Student: How does a binder grip a site where greasy side chains lie among charged ones? The target is a putative pre-16S rRNA nuclease, and the binder is an 82-residue minibinder.

Target sequence: MLERIIGLDVGDKWLGVALSDPMGIIARPLVVLERRDDFSDSETVIKLVNEYQAGKVVIGLPRLMSGHIGNQAEHVQHFASQVASLTDVPVLFQDERFSTADAQEIMKTNRKKKKAFFKQRDDAVAAAVILQDFLDQNRPAGGFS

Starting binder: PSPAEILIEFIMDVLSEPEQIEYRENHLPDDLKKRYKKIYKKVSSEKFDKMTEEEKEELFRELRPWLVEYLKAYLRYLKANR

Computed backbone of the complex, before any changes:
Amino acid sequence: MLERIIGLDVGDKWLGVALSDPMGIIARPLVVLERRDDFSDSETVIKLVNEYQAGKVVIGLPRLMSGHIGNQAEHVQHFASQVASLTDVPVLFQDERFSTADAQEIMKTNRKKKKAFFKQRDDAVAAAVILQDFLDQNRPAGGFS
Amino acid sequence: PSPAEILIEFIMDVLSEPEQIEYRENHLPDDLKKRYKKIYKKVSSEKFDKMTEEEKEELFRELRPWLVEYLKAYLRYLKANR
Repeated sequence: MLERIIGLDVGDKWLGVALSDPMGIIARPLVVLERRDDFSDSETVIKLVNEYQAGKVVIGLPRLMSGHIGNQAEHVQHFASQVASLTDVPVLFQDERFSTADAQEIMKTNRKKKKAFFKQRDDAVAAAVILQDFLDQNRPAGGFS
Repeated sequence: PSPAEILIEFIMDVLSEPEQIEYRENHLPDDLKKRYKKIYKKVSSEKFDKMTEEEKEELFRELRPWLVEYLKAYLRYLKANR
């Protein structure tokens, strides 16, 4: 697969953007954009998709299931549908909560870590973490050799 | 360029940004800093150009998990200092 992948961390005020290498293996922070509205922001995402010839857009879906975080998940899903309506490029979600026994088996701390590290101004780095988790989950480590 | 070489260069390009240098030099946890120094010696040496494709792939397999932990540590650092 010779396509870059764009990762998004959709916040209330900031849109964090990450970009993969051309083979879709390693994620890096790219830019943080100020949110305007879903349509304008979706058009900006499409410009980035075209600029980098991205083959996928991966959007983080907040993993906390409390009422407030649940509302943000709905806003993220609405934004994702806007992006999907403007492009033929697949728009996919990466669950940001604890995913599977595999994640637990990697021996993160025995205690649940607070996920307070997602912040507006740090959103490009958060987007890169989201995208990297997606890339790791969708291919074996060292699978390009 | 080989796939491993492209990936390694992509990572090193990110790490050369001034904000990354500042964080890595002054705030990165010691275990990650030590691992980076070992990898960096290999990438920056004259030996790198002489590595086989298989050797470069091995180096990337070492570098990739380090980068994942690095980004997570950096994100925690940024949140703690806001």

Tutor: It has to cover nonpolar surface without stranding charges away from water. Here binder helix 1 lies along the target's M23, I26 and R28, while helix 4 reaches its D122, V125 and D136. All structures and binding outcomes here are computed, not measured.

Student: Trial 1 swaps the binder's leucine 7 for asparagine, L7N. What happens?

Tutor: L7 nestles among the target's D21, M23, I25 and F144. Computed binding goes down. The variant cannot be placed reliably, but a polar amide probably suits this mostly greasy patch poorly.

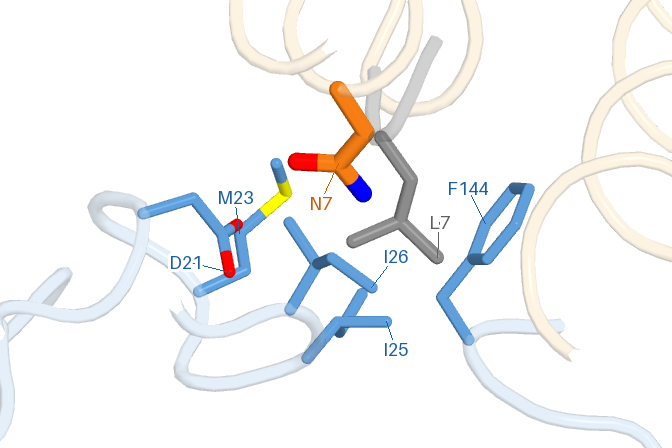
L7N beside target M23, I25 and F144, with the old side chain gray, the new one orange and target residues blue. Only one of the repeated predictions is pictured each time, with dashes for its possible hydrogen bonds; some don't hold up in repeat predictions, and the text doesn't count them.

Student: What about L78R with K79R in trial 2?

Tutor: L78 rests on target D122 and V125, while K79 grazes F118 and D122. The pair lowers computed binding. With no trustworthy pose, neither swap can be singled out.

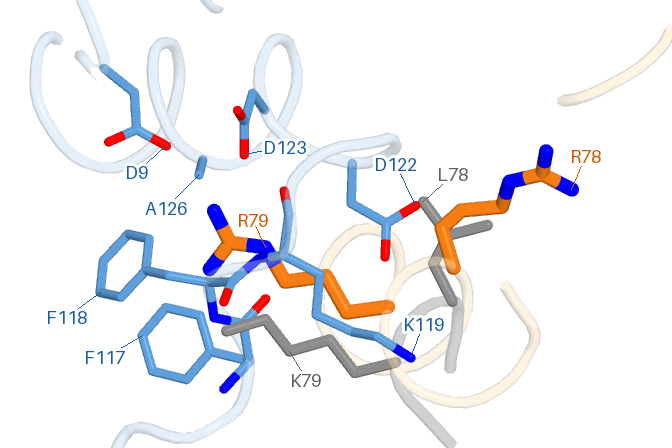
L78R and K79R, laid onto the earlier pose, near target F118 and D122.

Student: And V14Y in trial 3?

Tutor: V14 touches target R28. Computed binding goes up sharply, making this the best design so far. Tyrosine keeps R28 and also reaches P29, so its broad ring probably covers surface that valine cannot.

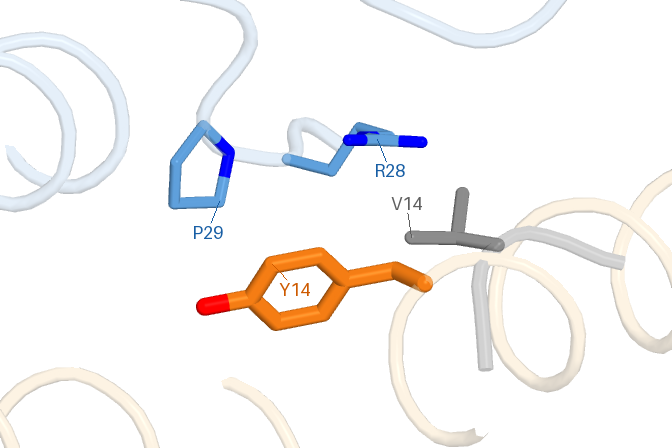
V14Y beside target R28 and P29.

Student: From there, how do Y14L and L67D fare in trial 4?

Tutor: Y14 spans target R28 and P29, and L67 sits on I26. Computed binding drops steeply. L14 keeps only P29, and D67 merely brushes I26 and Q132. Losing the ring and putting a charge beside isoleucine could both contribute.

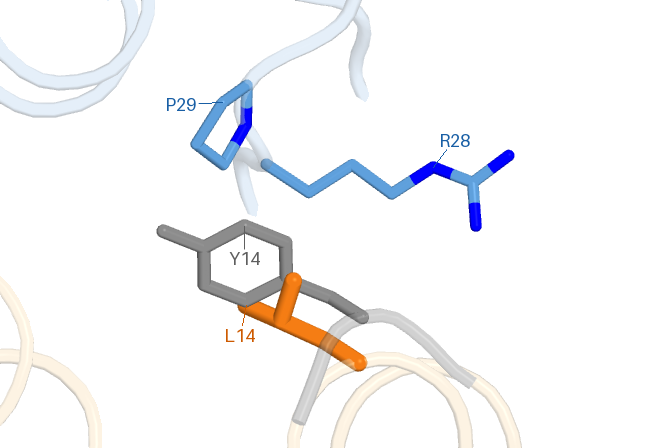
Y14L beside target R28 and P29.

Student: Trial 5 is L78K alone.

Tutor: In the best design so far, L78 lies against target F118, R121, D122 and V125. Computed binding goes far down. Lysine finds no lasting contact, and the binder's R82 loses its salt bridge to D122. Leucine's compact hydrocarbon seems to seat this end of helix 4.

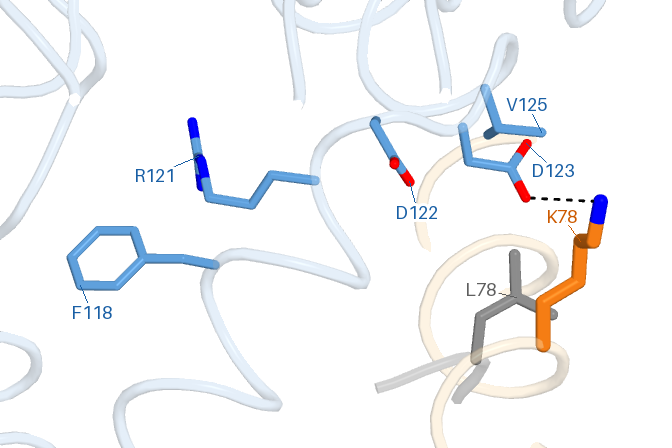
L78K among target F118, R121, D122 and V125.

Student: What do Y14D and R82Y do in trial 6?

Tutor: Y14 covers target R28 and P29; R82, the binder's terminal residue, touches T109 and F118 and pairs with D122. Computed binding falls. D14 retains only R28, and Y82 skims K115 and K119. Lost packing, the lost salt bridge or both may be responsible.

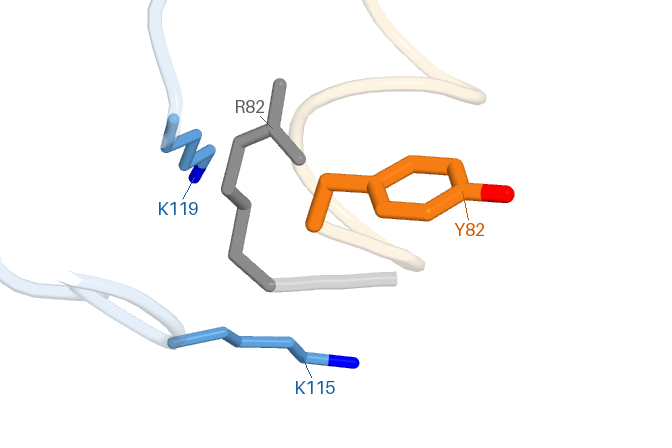
R82Y near target K115 and K119, with the old binder laid onto the new pose.

Student: How about A80Y in trial 7?

Tutor: A80, on helix 4, has no regular partner on the target. Computed binding holds steady, and the swap is not kept. Tyrosine reaches target K112, but touching a flexible lysine at the rim apparently adds little.

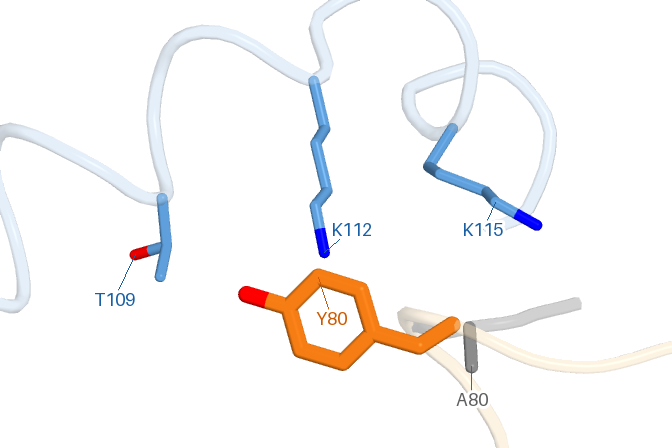
A80Y near target T109, K112 and K115, with the old binder laid onto the new pose.

Student: Trial 8 makes F10L, on helix 1.

Tutor: F10 fits against target S20, D21, I26 and R28. There is a large fall in computed binding. Leucine only grazes D21 and I26 and loses the other two, which suggests that its shape fits poorly here.

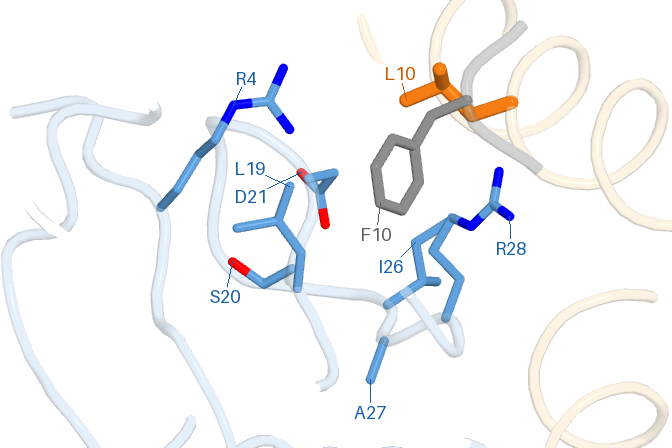
F10L among target S20, D21, I26 and R28.

Student: What follows from L7E and K79E in trial 9?

Tutor: L7 occupies the patch around target M23 and I25, while K79 brushes T109 and D122. Computed binding plunges, and no dependable pose emerges. The glutamates could be repelled by target D21 and D122 respectively, though their effects cannot be separated.

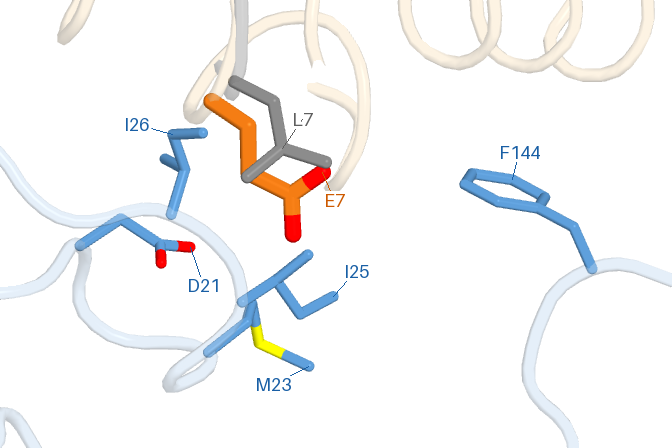
L7E near target D21, M23, I25 and F144.

Student: Trial 10 combines L78K with K79R.

Tutor: L78 contacts target F118, R121, D122 and V125, and K79 hardly reaches D122. Computed binding goes down, though less than with L78K alone. K78 touches only D122, with which R79 forms a salt bridge. Arginine may partly offset the missing leucine.

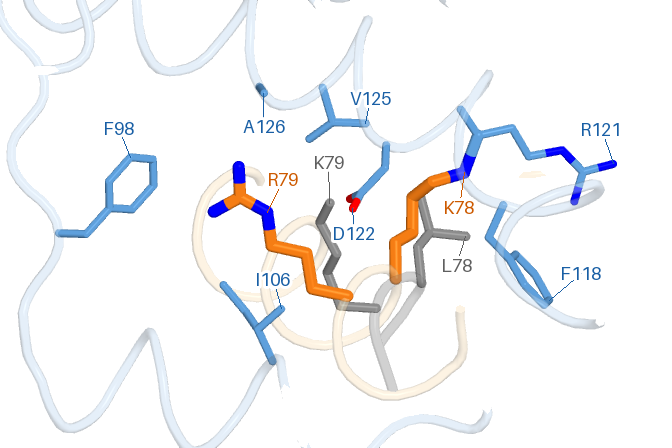
L78K and K79R near target I106, F118, D122 and V125.

Student: And E53Y in trial 11?

Tutor: E53, on helix 4, makes no sustained target contact. Computed binding is essentially unchanged. Tyrosine finds no partner either, which probably explains it, and E53 stays.

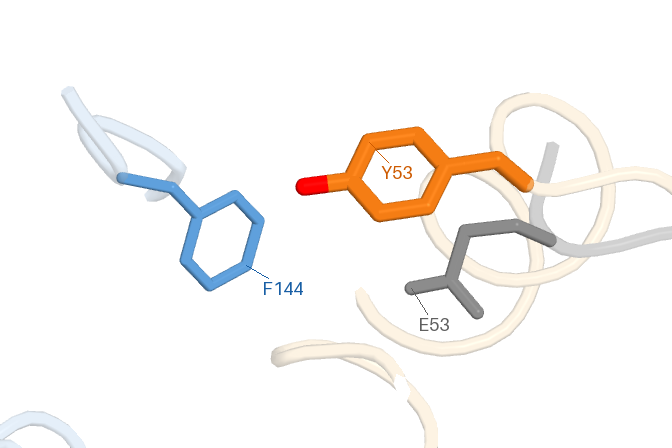
E53Y with target F144.

Student: Trial 12 has R64K and K79R. What happens when both charges are preserved?

Tutor: R64 pairs with target D136 but sits near the positive R139; K79 lightly touches T109 and D122. Computed binding goes up, and both swaps join the best design so far. K64 keeps the D136 bridge, rests on I26 and is no longer close to R139. R79 meets I106 and bridges to D122. Less repulsion and arginine's longer reach could each help.

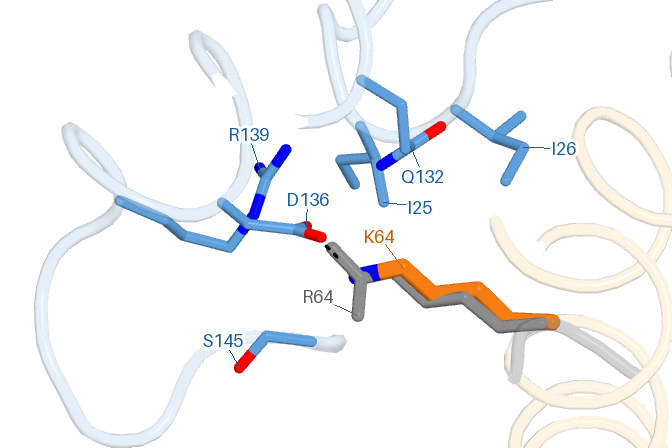
R64K near target I26, D136 and R139.

Student: What about L67F and R82G in trial 13?

Tutor: L67 touches target I26; R82 now hydrogen-bonds to N110, lies on K119 and pairs with D122. Computed binding rises, so both swaps carry forward. F67 spans I26 and R28, and the binder's F10 gains a backbone hydrogen bond to R28. G82 makes only glancing contacts. The ring's wider coverage is a plausible cause, but it is not isolated.

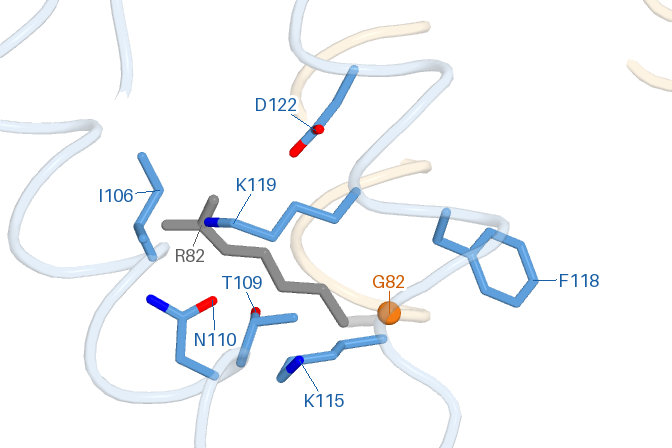
R82G near target N110, K119 and D122.

Student: Trial 14 follows with F67Y and G82R.

Tutor: F67 covers target I26 and R28, while G82 skims K114, K115 and F118. Computed binding stays level, and neither swap is kept. Y67 holds I26 and hydrogen-bonds to the backbone of A27; R82 touches F118. The backbone bond from binder F10 disappears, so gains and losses may cancel.

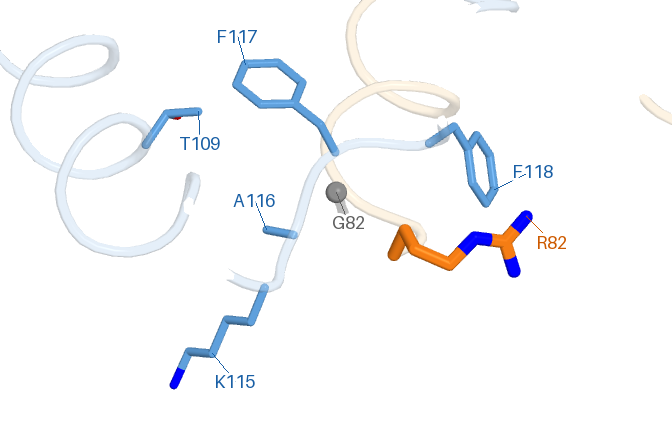
G82R near target T109, K115 and F118.

Student: What does F10V do in trial 15?

Tutor: F10 contacts target S20, D21, I26 and R28. Computed binding hardly moves, and F10 stays. Valine retains D21, I26 and R28, so a ring is not essential here. Its branching may fit better than leucine's, but the binder has also changed since trial 8.

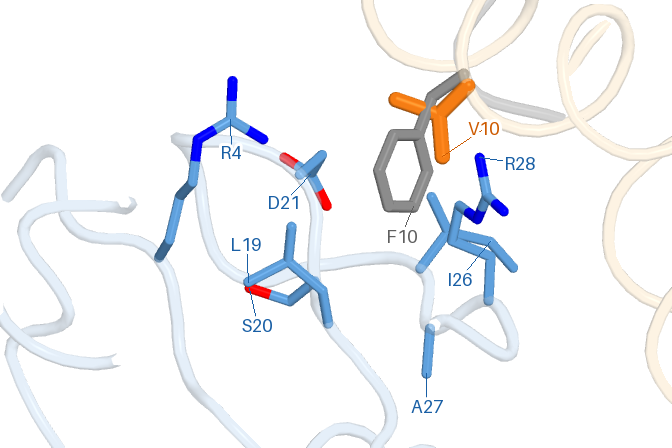
F10V among target S20, D21, I26 and R28.

Student: And E22D with S45G in trial 16?

Tutor: Neither the binder's E22, on helix 2, nor its S45, in a loop, has a steady target contact. Computed binding remains about the same, presumably because the replacements make none either. Neither is adopted.

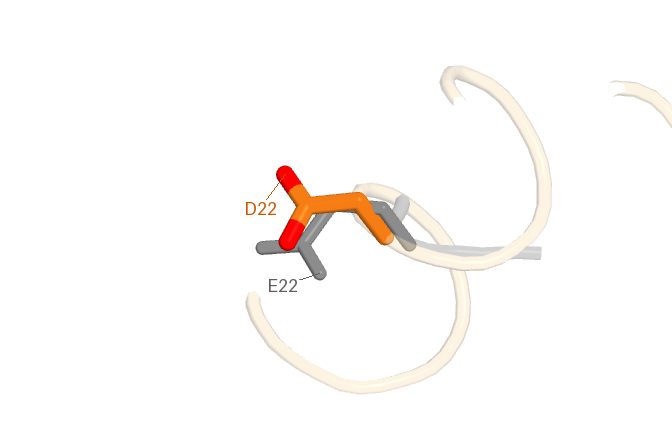
E22D, with no target residue close enough to draw.

Student: Trial 17 pairs K64R with G82P.

Tutor: K64 touches target I26 and pairs with D136; G82 grazes K114, K115 and F118. Computed binding shows no real change, and the pair is set aside. R64 keeps the D136 bridge, again near R139, and P82 meets K112. This hints that K79R matters more than R64K in trial 12.

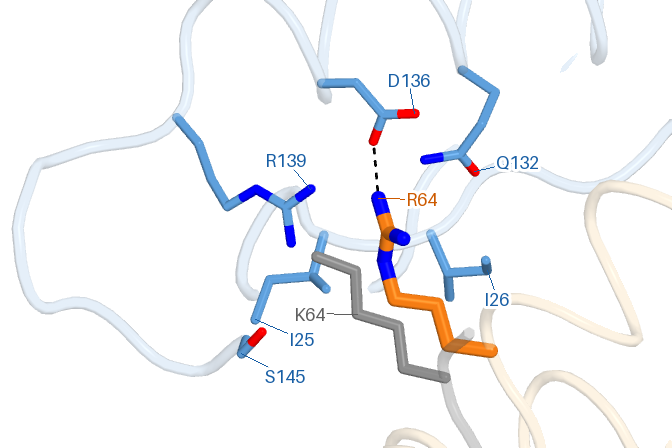
K64R near target I26, D136 and R139.

Student: How do F10Y and E19R fare in trial 18?

Tutor: F10 lies on target S20, D21, I26 and R28, and E19, on helix 2, pairs with R121. Computed binding is about level, so neither is kept. Y10 adds hydrogen bonds to the backbone of target L19 and S20, while binder R19 presses against the like-charged R121. These effects may offset each other, or both may be small.

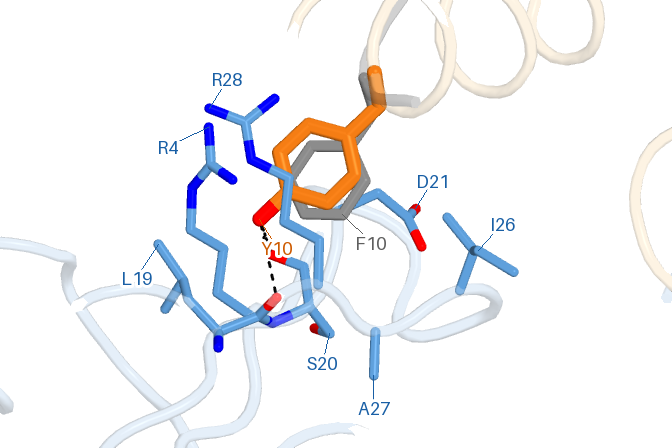
F10Y among target L19, S20, D21 and R28.

Student: Which design ranks best overall?

Tutor: The one from trial 13, carrying V14Y, R64K, L67F, K79R and R82G. Its computed binding is far above that of the start.

Final binder: PSPAEILIEFIMDYLSEPEQIEYRENHLPDDLKKRYKKIYKKVSSEKFDKMTEEEKEELFRELKPWFVEYLKAYLRYLRANG

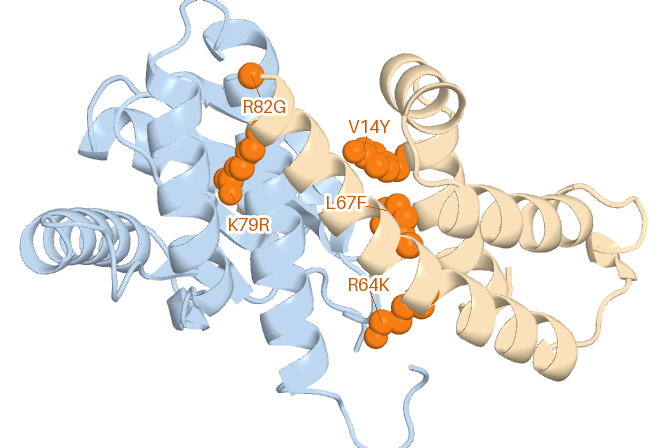
The final complex, with the target pale blue, the binder pale orange and side chains that differ from the start as orange spheres.

Student: So what does this target want from a binder?

Tutor: On helix 1, the predictions favor leucine at 7 against target M23, I25 and F144, and tyrosine at 14 across R28 and P29, the clearest single gain. Position 10 seems to need a side chain that stays against target I26 and R28, as phenylalanine, tyrosine and valine do.

On helix 4, they favor leucine at 78 beside target F118. Paired swaps also point, less firmly, to an aromatic ring at 67 over I26 and arginine at 79 facing D122. Either lysine or arginine at 64 pairs with target D136, and the swaps at binder positions 22, 45, 53 and 80 matter little.

The predictions argue against polar or charged replacements for the binder's L7 and L78, against leucine at 10, and probably against losing the ring at 14 or placing an acid at 67. They favor snug nonpolar packing, flanked by positive side chains that reach the target's aspartates.